Client: The target is peptide deformylase from Bacillota: MAIRYIRKIGDPVLRKKAKPVTEINSHIITILEDMAETMYLNDGVGLAANQVGILRRLVVIDVGEGLLELINPEIVYEEGEQIGPEGCLSIPGVFGEVKRPQKVKVRYLDREGNVKEIVGEDLLARALCHEIDHLEGVLFVDKVIRFLDKEELEGVKEV

The starting minibinder is: MEEEIRRLARRFGVKDPDRFIRAFRIRMERLERTGDPKYLNPSDEEYVEAAERHLRRMKNGLF

Predicted complex (target, then binder):
Amino acid sequence: MAIRYIRKIGDPVLRKKAKPVTEINSHIITILEDMAETMYLNDGVGLAANQVGILRRLVVIDVGEGLLELINPEIVYEEGEQIGPEGCLSIPGVFGEVKRPQKVKVRYLDREGNVKEIVGEDLLARALCHEIDHLEGVLFVDKVIRFLDKEELEGVKEV
Amino acid sequence: MEEEIRRLARRFGVKDPDRFIRAFRIRMERLERTGDPKYLNPSDEEYVEAAERHLRRMKNGLF
């Protein structure tokens, strides 16, 4: 297992589309493990393989509920809307409000090749949408409706 | 330590603080296995600081 270099905005790999995984072998499992360690070391709550220079449809997420490993994730249902803050490990120091579905259902394969579905709401829905966008070469700054400064992120600013 | 983390998790709006604590413990164990000295035998204060930092990252949506 190894920490991987997180690619930053300006790197062409962030704009490329990831290809489906057709075989879950030890190489794919190693990438998932490296991605999880890379995400955790950087205090992130999600990471897509594009962000570590690997163009395979792999996502890892942990929104405080344990590690999710998603192979070939696909949004199969969306409902509602929410506006909330997003940042990206590939775009340091930049945060902005992004509109996302309030609830999504995502179909994916786990590391054992089992077909799974997960319903994400609120933060998890936002994380799922954000990471799946990476697999299409889409960055959150493409969707920001308002950029945020440090004071707004601390949550102590009052009107 | 665990009680302090539970209070923090509630302040950040985590619906199931005990699940967060369990998931965070696993996260810290993974970091320890990387061999980084920063994560070897953290003091209670260092552990709570790491939990708060992660909760803030969750709140701000650092993906």

Consultant: All structures and binding effects discussed here are computed predictions, not measurements.

Client: For predicted binding, is the binder's Leu62 to Met an improvement or a regression over the starting design?

Consultant: An improvement, so it becomes the reference. In the binder's C-terminal tail, either residue hydrogen-bonds backbone to backbone with target Val45 and packs against Gly87, Cys88, Leu89 and Phe95. Flexible methionine may fit that mostly nonpolar surface better. Binder Arg57 also gains a hydrogen bond to the target's Asp43 backbone.

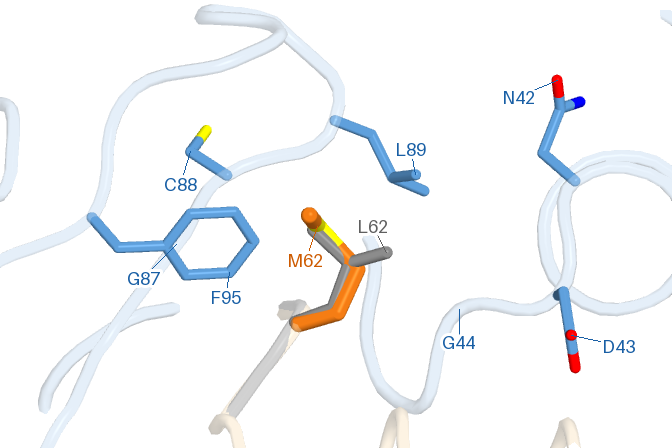
Leu62 to Met near target Cys88, Leu89 and Phe95, with the old side chain gray, the new one orange and target residues blue. In every panel, a dashed line is a polar contact in that particular model; the description keeps to bonds found in a majority of the models.

Client: Arg11 to Lys in the binder's first helix: keep or toss?

Consultant: Either; predicted binding is about the same, and the reference stays. Neither side chain touches the target steadily, and the positive charge is preserved.

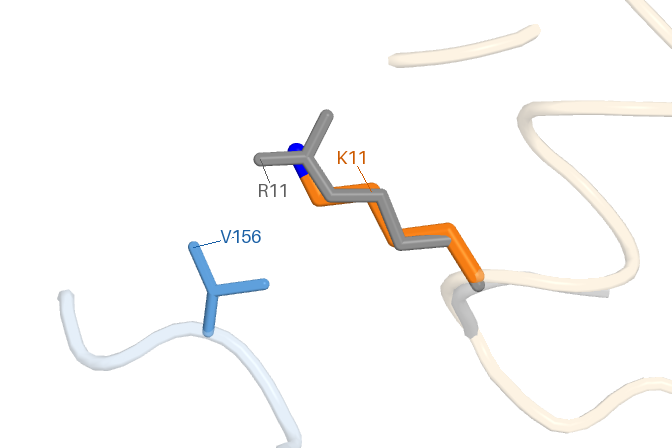
Arg11 to Lys, shown with target Val156.

Client: How does Arg57 to Phe, in the third helix, affect the thermodynamic favourability of binding?

Consultant: It is predicted to go down, so Arg57 stays. Arginine hydrogen-bonds to the backbone of target Asn42 and Asp43, whereas phenylalanine only rests against Asp43. A bulky nonpolar ring is probably a poor neighbour for that acidic loop.

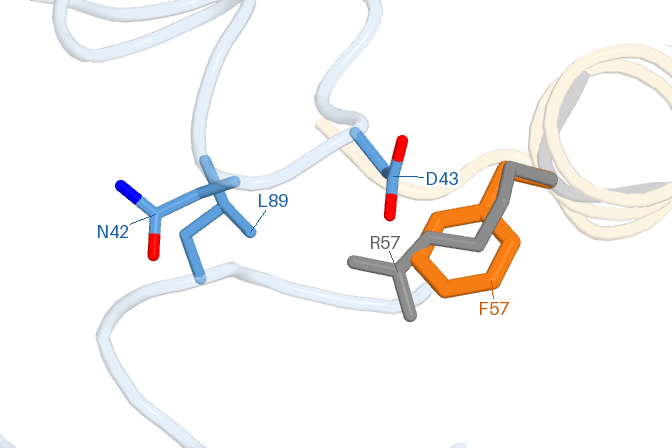
Arg57 to Phe, with target Asn42, Asp43 and Leu89.

Client: Is Gly61 to Asn, in the tail, an improvement or a regression?

Consultant: A large predicted regression, and we drop it. The backbone hydrogen bond to target Gly87 survives, while asparagine adds one to the Pro85 backbone and touches Pro85, Leu123 and Arg126. Those gains don't explain the result; perhaps confining a polar amide here costs more than it returns.

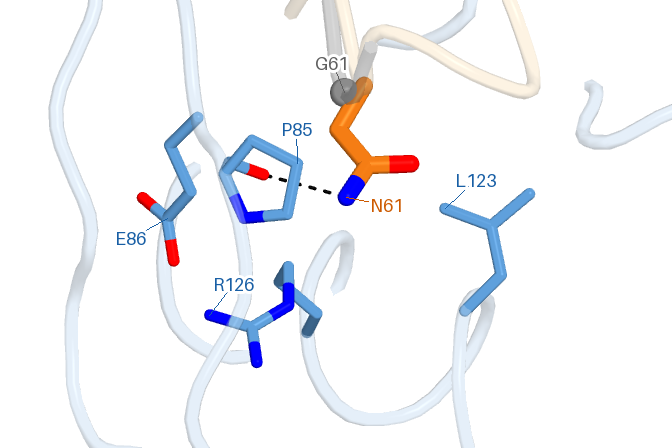
Gly61 to Asn, with target Pro85, Leu123 and Arg126.

Client: Keep or toss Met58 to Phe, in the third helix?

Consultant: Toss; predicted binding worsens sharply. Methionine nestles against target Val45, Val63, Gly64 and Leu123. With phenylalanine, the binder has no reliable placement, so I can't describe new contacts. This hydrophobic patch may accept a flexible chain but not a rigid ring.

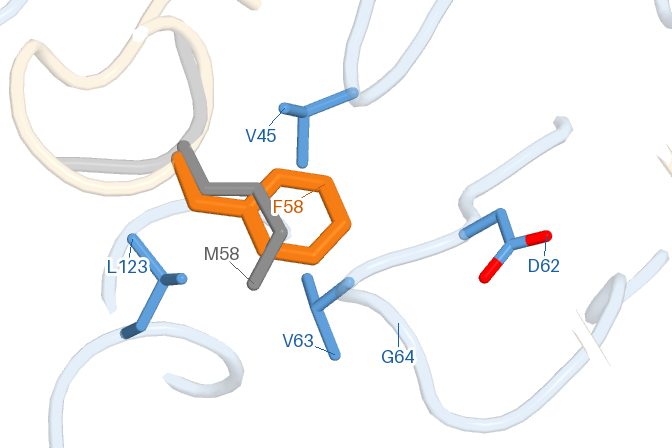
Met58 to Phe, with target Val45, Val63, Gly64 and Leu123.

Client: What does Leu31 to Gln, in the second helix, do to the favourability of binding?

Consultant: It lowers it in the prediction, so leucine remains. Leucine covers target Tyr40 and Leu41. Glutamine still touches Tyr40 and hydrogen-bonds to its backbone and to Asp43, but leaves Leu41. Among other shifts, binder Arg27 loses its hydrogen bond to Tyr40. The new polar contacts apparently don't repay the lost hydrophobic cover.

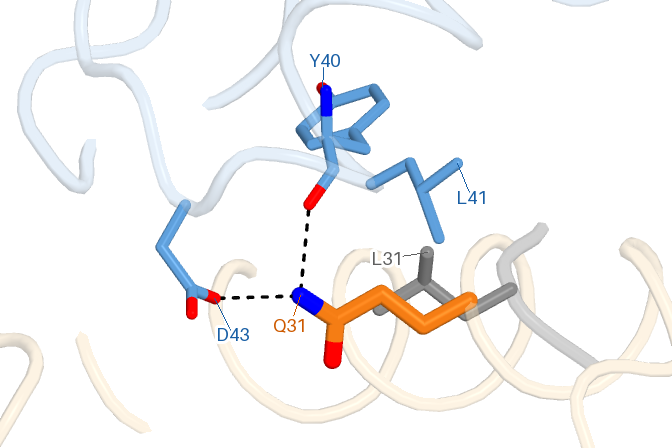
Leu31 to Gln, with target Tyr40, Leu41 and Asp43.

Client: Would Arg57 to Ile be an improvement or a regression against the reference?

Consultant: A predicted regression, also discarded. Like phenylalanine, isoleucine touches target Asp43 but gives up arginine's hydrogen bonds, and the salt bridge from binder Arg53 to Asp43 disappears too. Again, nonpolar bulk seems unwelcome beside this charged residue.

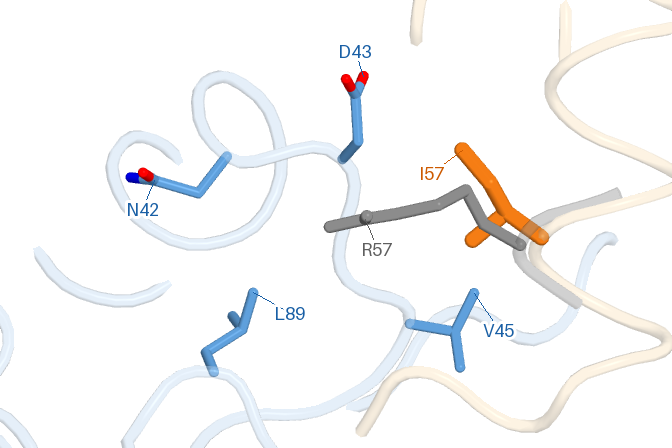
Arg57 to Ile, with target Asn42, Asp43 and Val45.

Client: Arg27 to Val, in the second helix: keep or toss?

Consultant: Toss; binding is predicted to be far worse. Arginine lies against target Tyr40, hydrogen-bonds to its backbone and forms a salt bridge with Asp43. The valine design has no dependable binding arrangement. Valine is short, branched and poorly suited to helices, so charge need not be the cause.

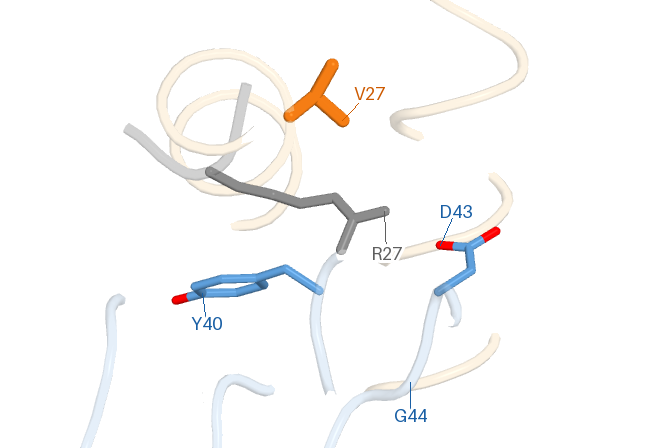
Arg27 to Val laid onto the earlier design's pose, with target Tyr40 and Asp43.

Client: How does the favourability of binding respond to His54 to Lys, in the third helix?

Consultant: It goes up in the prediction, making this the reference. Histidine hydrogen-bonds to target Asp43; lysine instead reaches the backbone of target Asp62. A long, positive side chain plausibly suits this acidic neighbourhood, even though binder Arg57 loses its hydrogen bonds and Met58 its contact with target Val45.

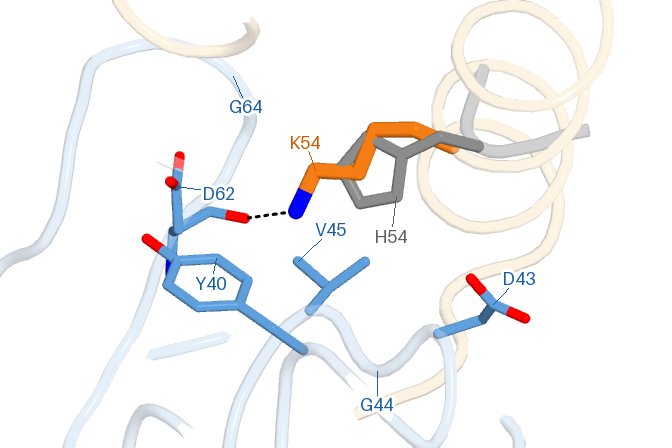
His54 to Lys, with target Asp43, Val45 and Asp62.

Client: Is Arg30 to Tyr, in the second helix, an improvement or a regression?

Consultant: A large predicted regression, so Arg30 stays. Arginine leans on target Tyr40, while tyrosine spreads across Ala36, Glu37, Tyr40 and Leu67. The wider contact doesn't account for the decline. Losing positive charge near the target's Glu33 and Glu37 might.

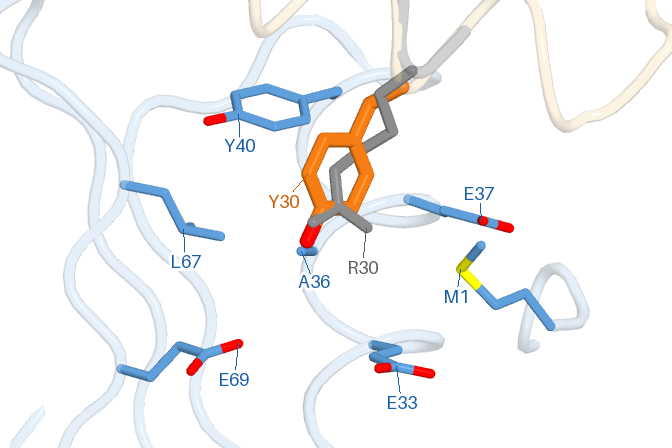
Arg30 to Tyr, with target Ala36, Glu37, Tyr40 and Leu67.

Client: Do we keep or toss Phe12 to Tyr, in the first helix?

Consultant: Keep; predicted binding improves, and this becomes the reference. Phenylalanine touches target Val156, whereas tyrosine, with its added hydroxyl, has no lasting target contact. The contacts leave this gain unexplained.

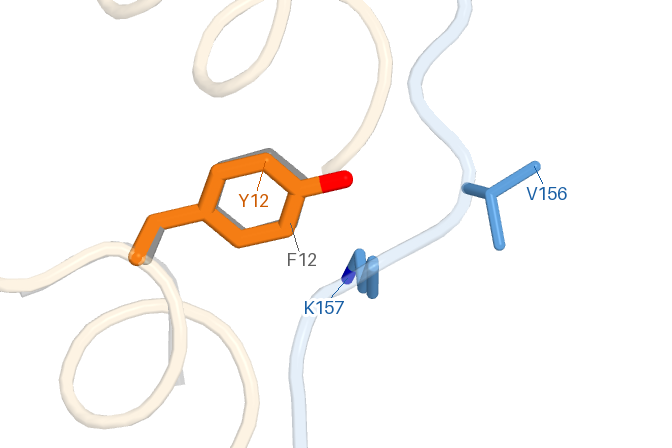
Phe12 to Tyr, with target Val156 and Lys157.

Client: How do Tyr39 to Ile, Lys54 to Ala and Gly61 to Pro together affect the favourability of binding?

Consultant: It is essentially unaffected in the prediction, so none is carried forward. In a binder loop, Ile39 touches target Leu41 as tyrosine does. Ala54 forfeits the hydrogen bond to target Asp62. Pro61 keeps the backbone bond to target Gly87 and adds packing against Pro85 and Leu123. Gains and losses may cancel, but this design cannot separate them.

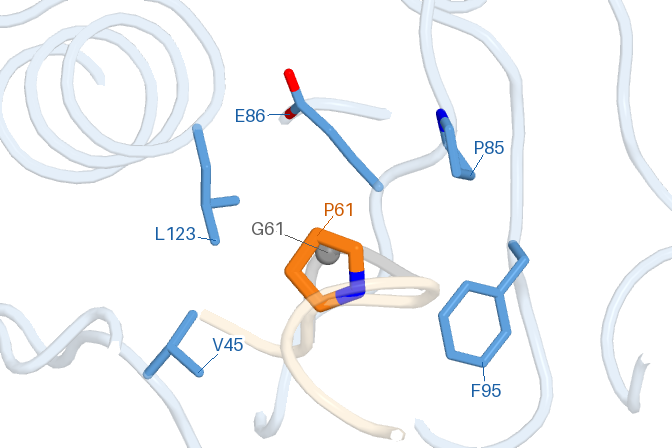
Gly61 to Pro, with target Pro85, Glu86 and Leu123.

Client: Improvement or regression for Arg19 to Glu, in the second helix?

Consultant: A predicted regression, so we leave it out. Both side chains lie against target Glu65, but glutamate brings a negative charge close to another. Repulsion is the likely cost.

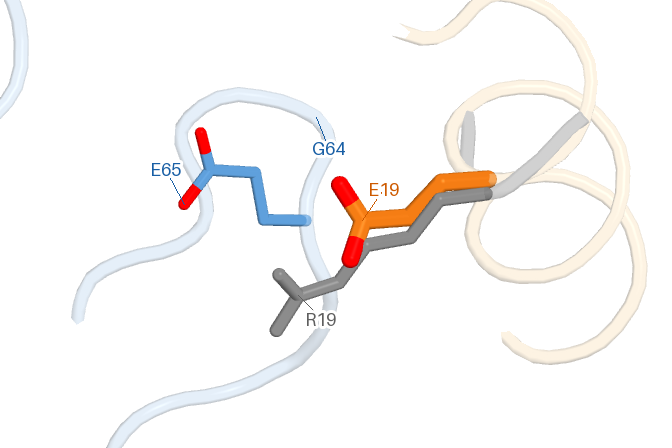
Arg19 to Glu, with target Gly64 and Glu65.

Client: Arg30 to Leu: keep or toss?

Consultant: Toss; predicted binding falls steeply. Leucine retains the contact with target Tyr40 and adds Glu37. As with tyrosine, an uncharged side chain meets an acidic one, which suggests arginine's charge matters even without a steady salt bridge.

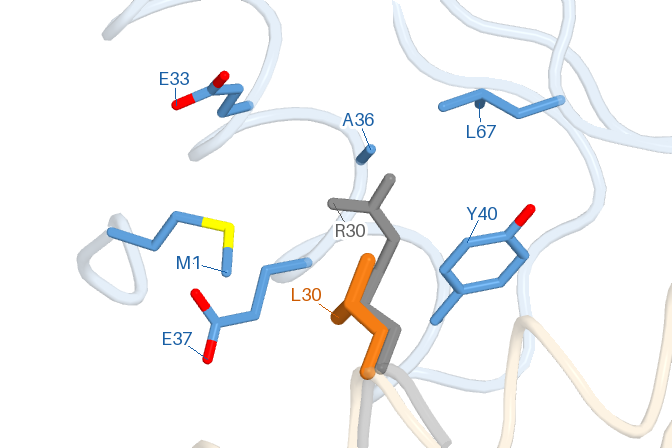
Arg30 to Leu, with target Glu33, Glu37 and Tyr40.

Client: What happens to the favourability of binding with Arg27 to Met?

Consultant: It is predicted to rise, and this becomes the reference. Methionine keeps the packing against target Tyr40 without arginine's hydrogen bond or its salt bridge to Asp43. Binder Lys54 also settles against target Val45 and Asp62. Given the valine result, position 27 seems to need a long, helix-friendly chain more than a charge.

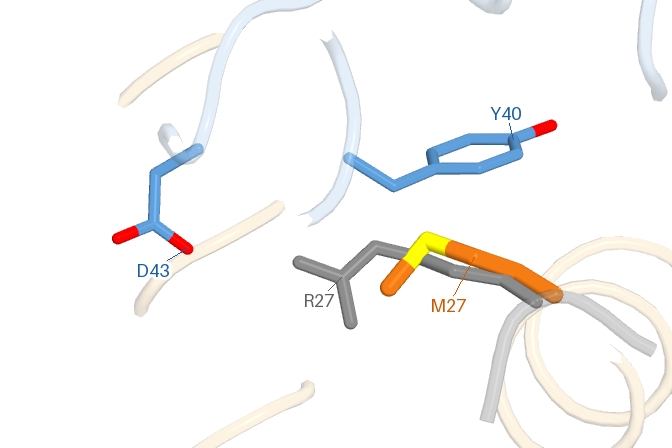
Arg27 to Met, with target Tyr40 and Asp43.

Client: Taken together, are Arg57 to Ala, Asn60 to Phe and Phe63 to Leu an improvement or a regression?

Consultant: A predicted improvement, and all three enter the reference. Ala57 only grazes target Asp43 and Val45, giving up a hydrogen bond without adding the bulk of phenylalanine or isoleucine. At the end of the third helix, Phe60 extends asparagine's contact with target Phe95 to Leu153. The terminal Leu63 loses target Leu123, keeps Val45, Glu86, Arg126, Ala127 and His130, and gains a hydrogen bond from its backbone to His130. Binder Lys54 adds a salt bridge to target Asp62, and binder Arg56 a hydrogen bond to the Leu153 backbone. No single substitution can take the credit.

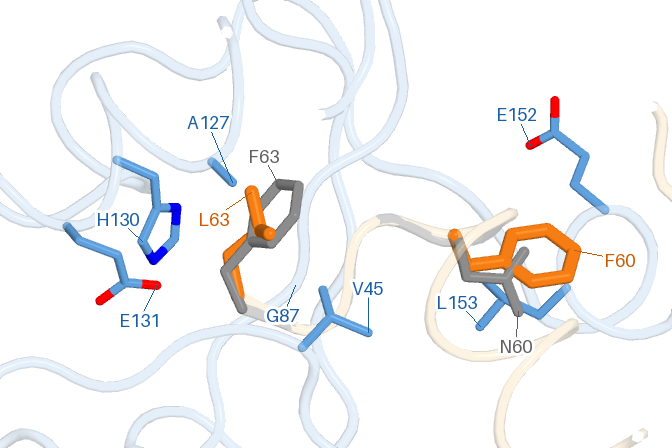
Phe63 to Leu and Asn60 to Phe, with target Val45, His130 and Leu153.

Client: Keep or toss the combination of Arg11 to Lys, Arg30 to Tyr and Asp36 to Glu?

Consultant: Toss; predicted binding worsens. Lys11 merely brushes target Val159. Tyr30 touches target Glu37 and Tyr40 and hydrogen-bonds to the Glu33 backbone. In a binder loop, Glu36 packs against target Leu41, which aspartate only grazes, but brings like charge near Glu37. Binder Arg56 loses its hydrogen bond to target Leu153. Tyr30 is a suspect, given its result alone, though repulsion may contribute.

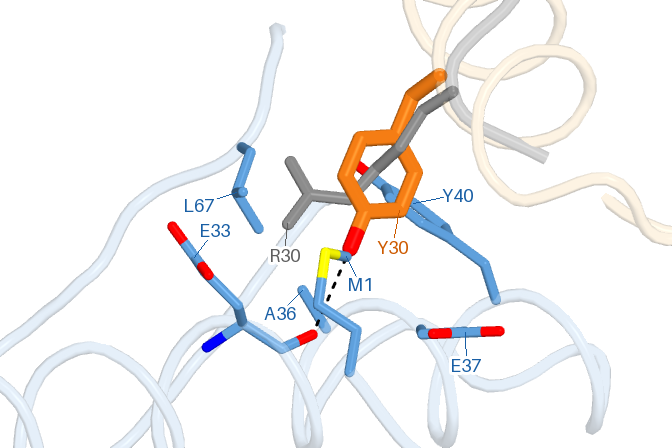
Arg30 to Tyr, with target Glu33, Glu37 and Tyr40.

Client: Which design comes out best overall?

Consultant: The one carrying Phe12 to Tyr, Arg27 to Met, His54 to Lys, Arg57 to Ala, Asn60 to Phe, Leu62 to Met and Phe63 to Leu. It is predicted to bind far better than the start, with a confidently modelled interface.

Its sequence is: MEEEIRRLARRYGVKDPDRFIRAFRIMMERLERTGDPKYLNPSDEEYVEAAERKLRAMKFGML

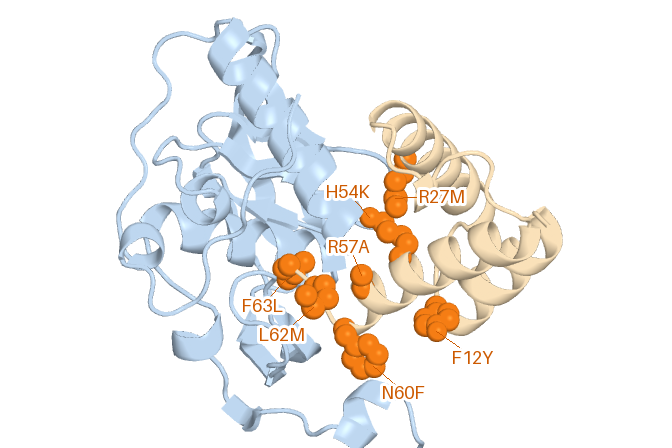
The final complex, with the target pale blue, the binder pale orange and side chains that differ from the start as orange spheres.

Client: What does this target want from a binder?

Consultant: The predictions favor a tail whose backbone hydrogen-bonds to target Val45, Gly87 and His130, supported by hydrophobic side chains. On the binder, that means methionine at 58 and 62, with Phe60 and Leu63 supported only as a group with Ala57. Glycine suits position 61, and proline is tolerated in combination. In the second helix, Met27 and Leu31 cover the target's Tyr40 and Leu41 patch.

Around these, the predictions favor positive binder residues near target acids: Arg19 by Glu65, Arg30 near Glu37, Arg53 by Asp43 and Lys54 by Asp62. Tyr12 is also favored, for unclear reasons.

They disfavor a ring at binder position 58, asparagine at 61, valine at 27, glutamine at 31, nonpolar bulk at 57, tyrosine or leucine at 30, and negative charge at 19. Extra contacts alone are a poor guide, since several designs gain them while predicted binding declines.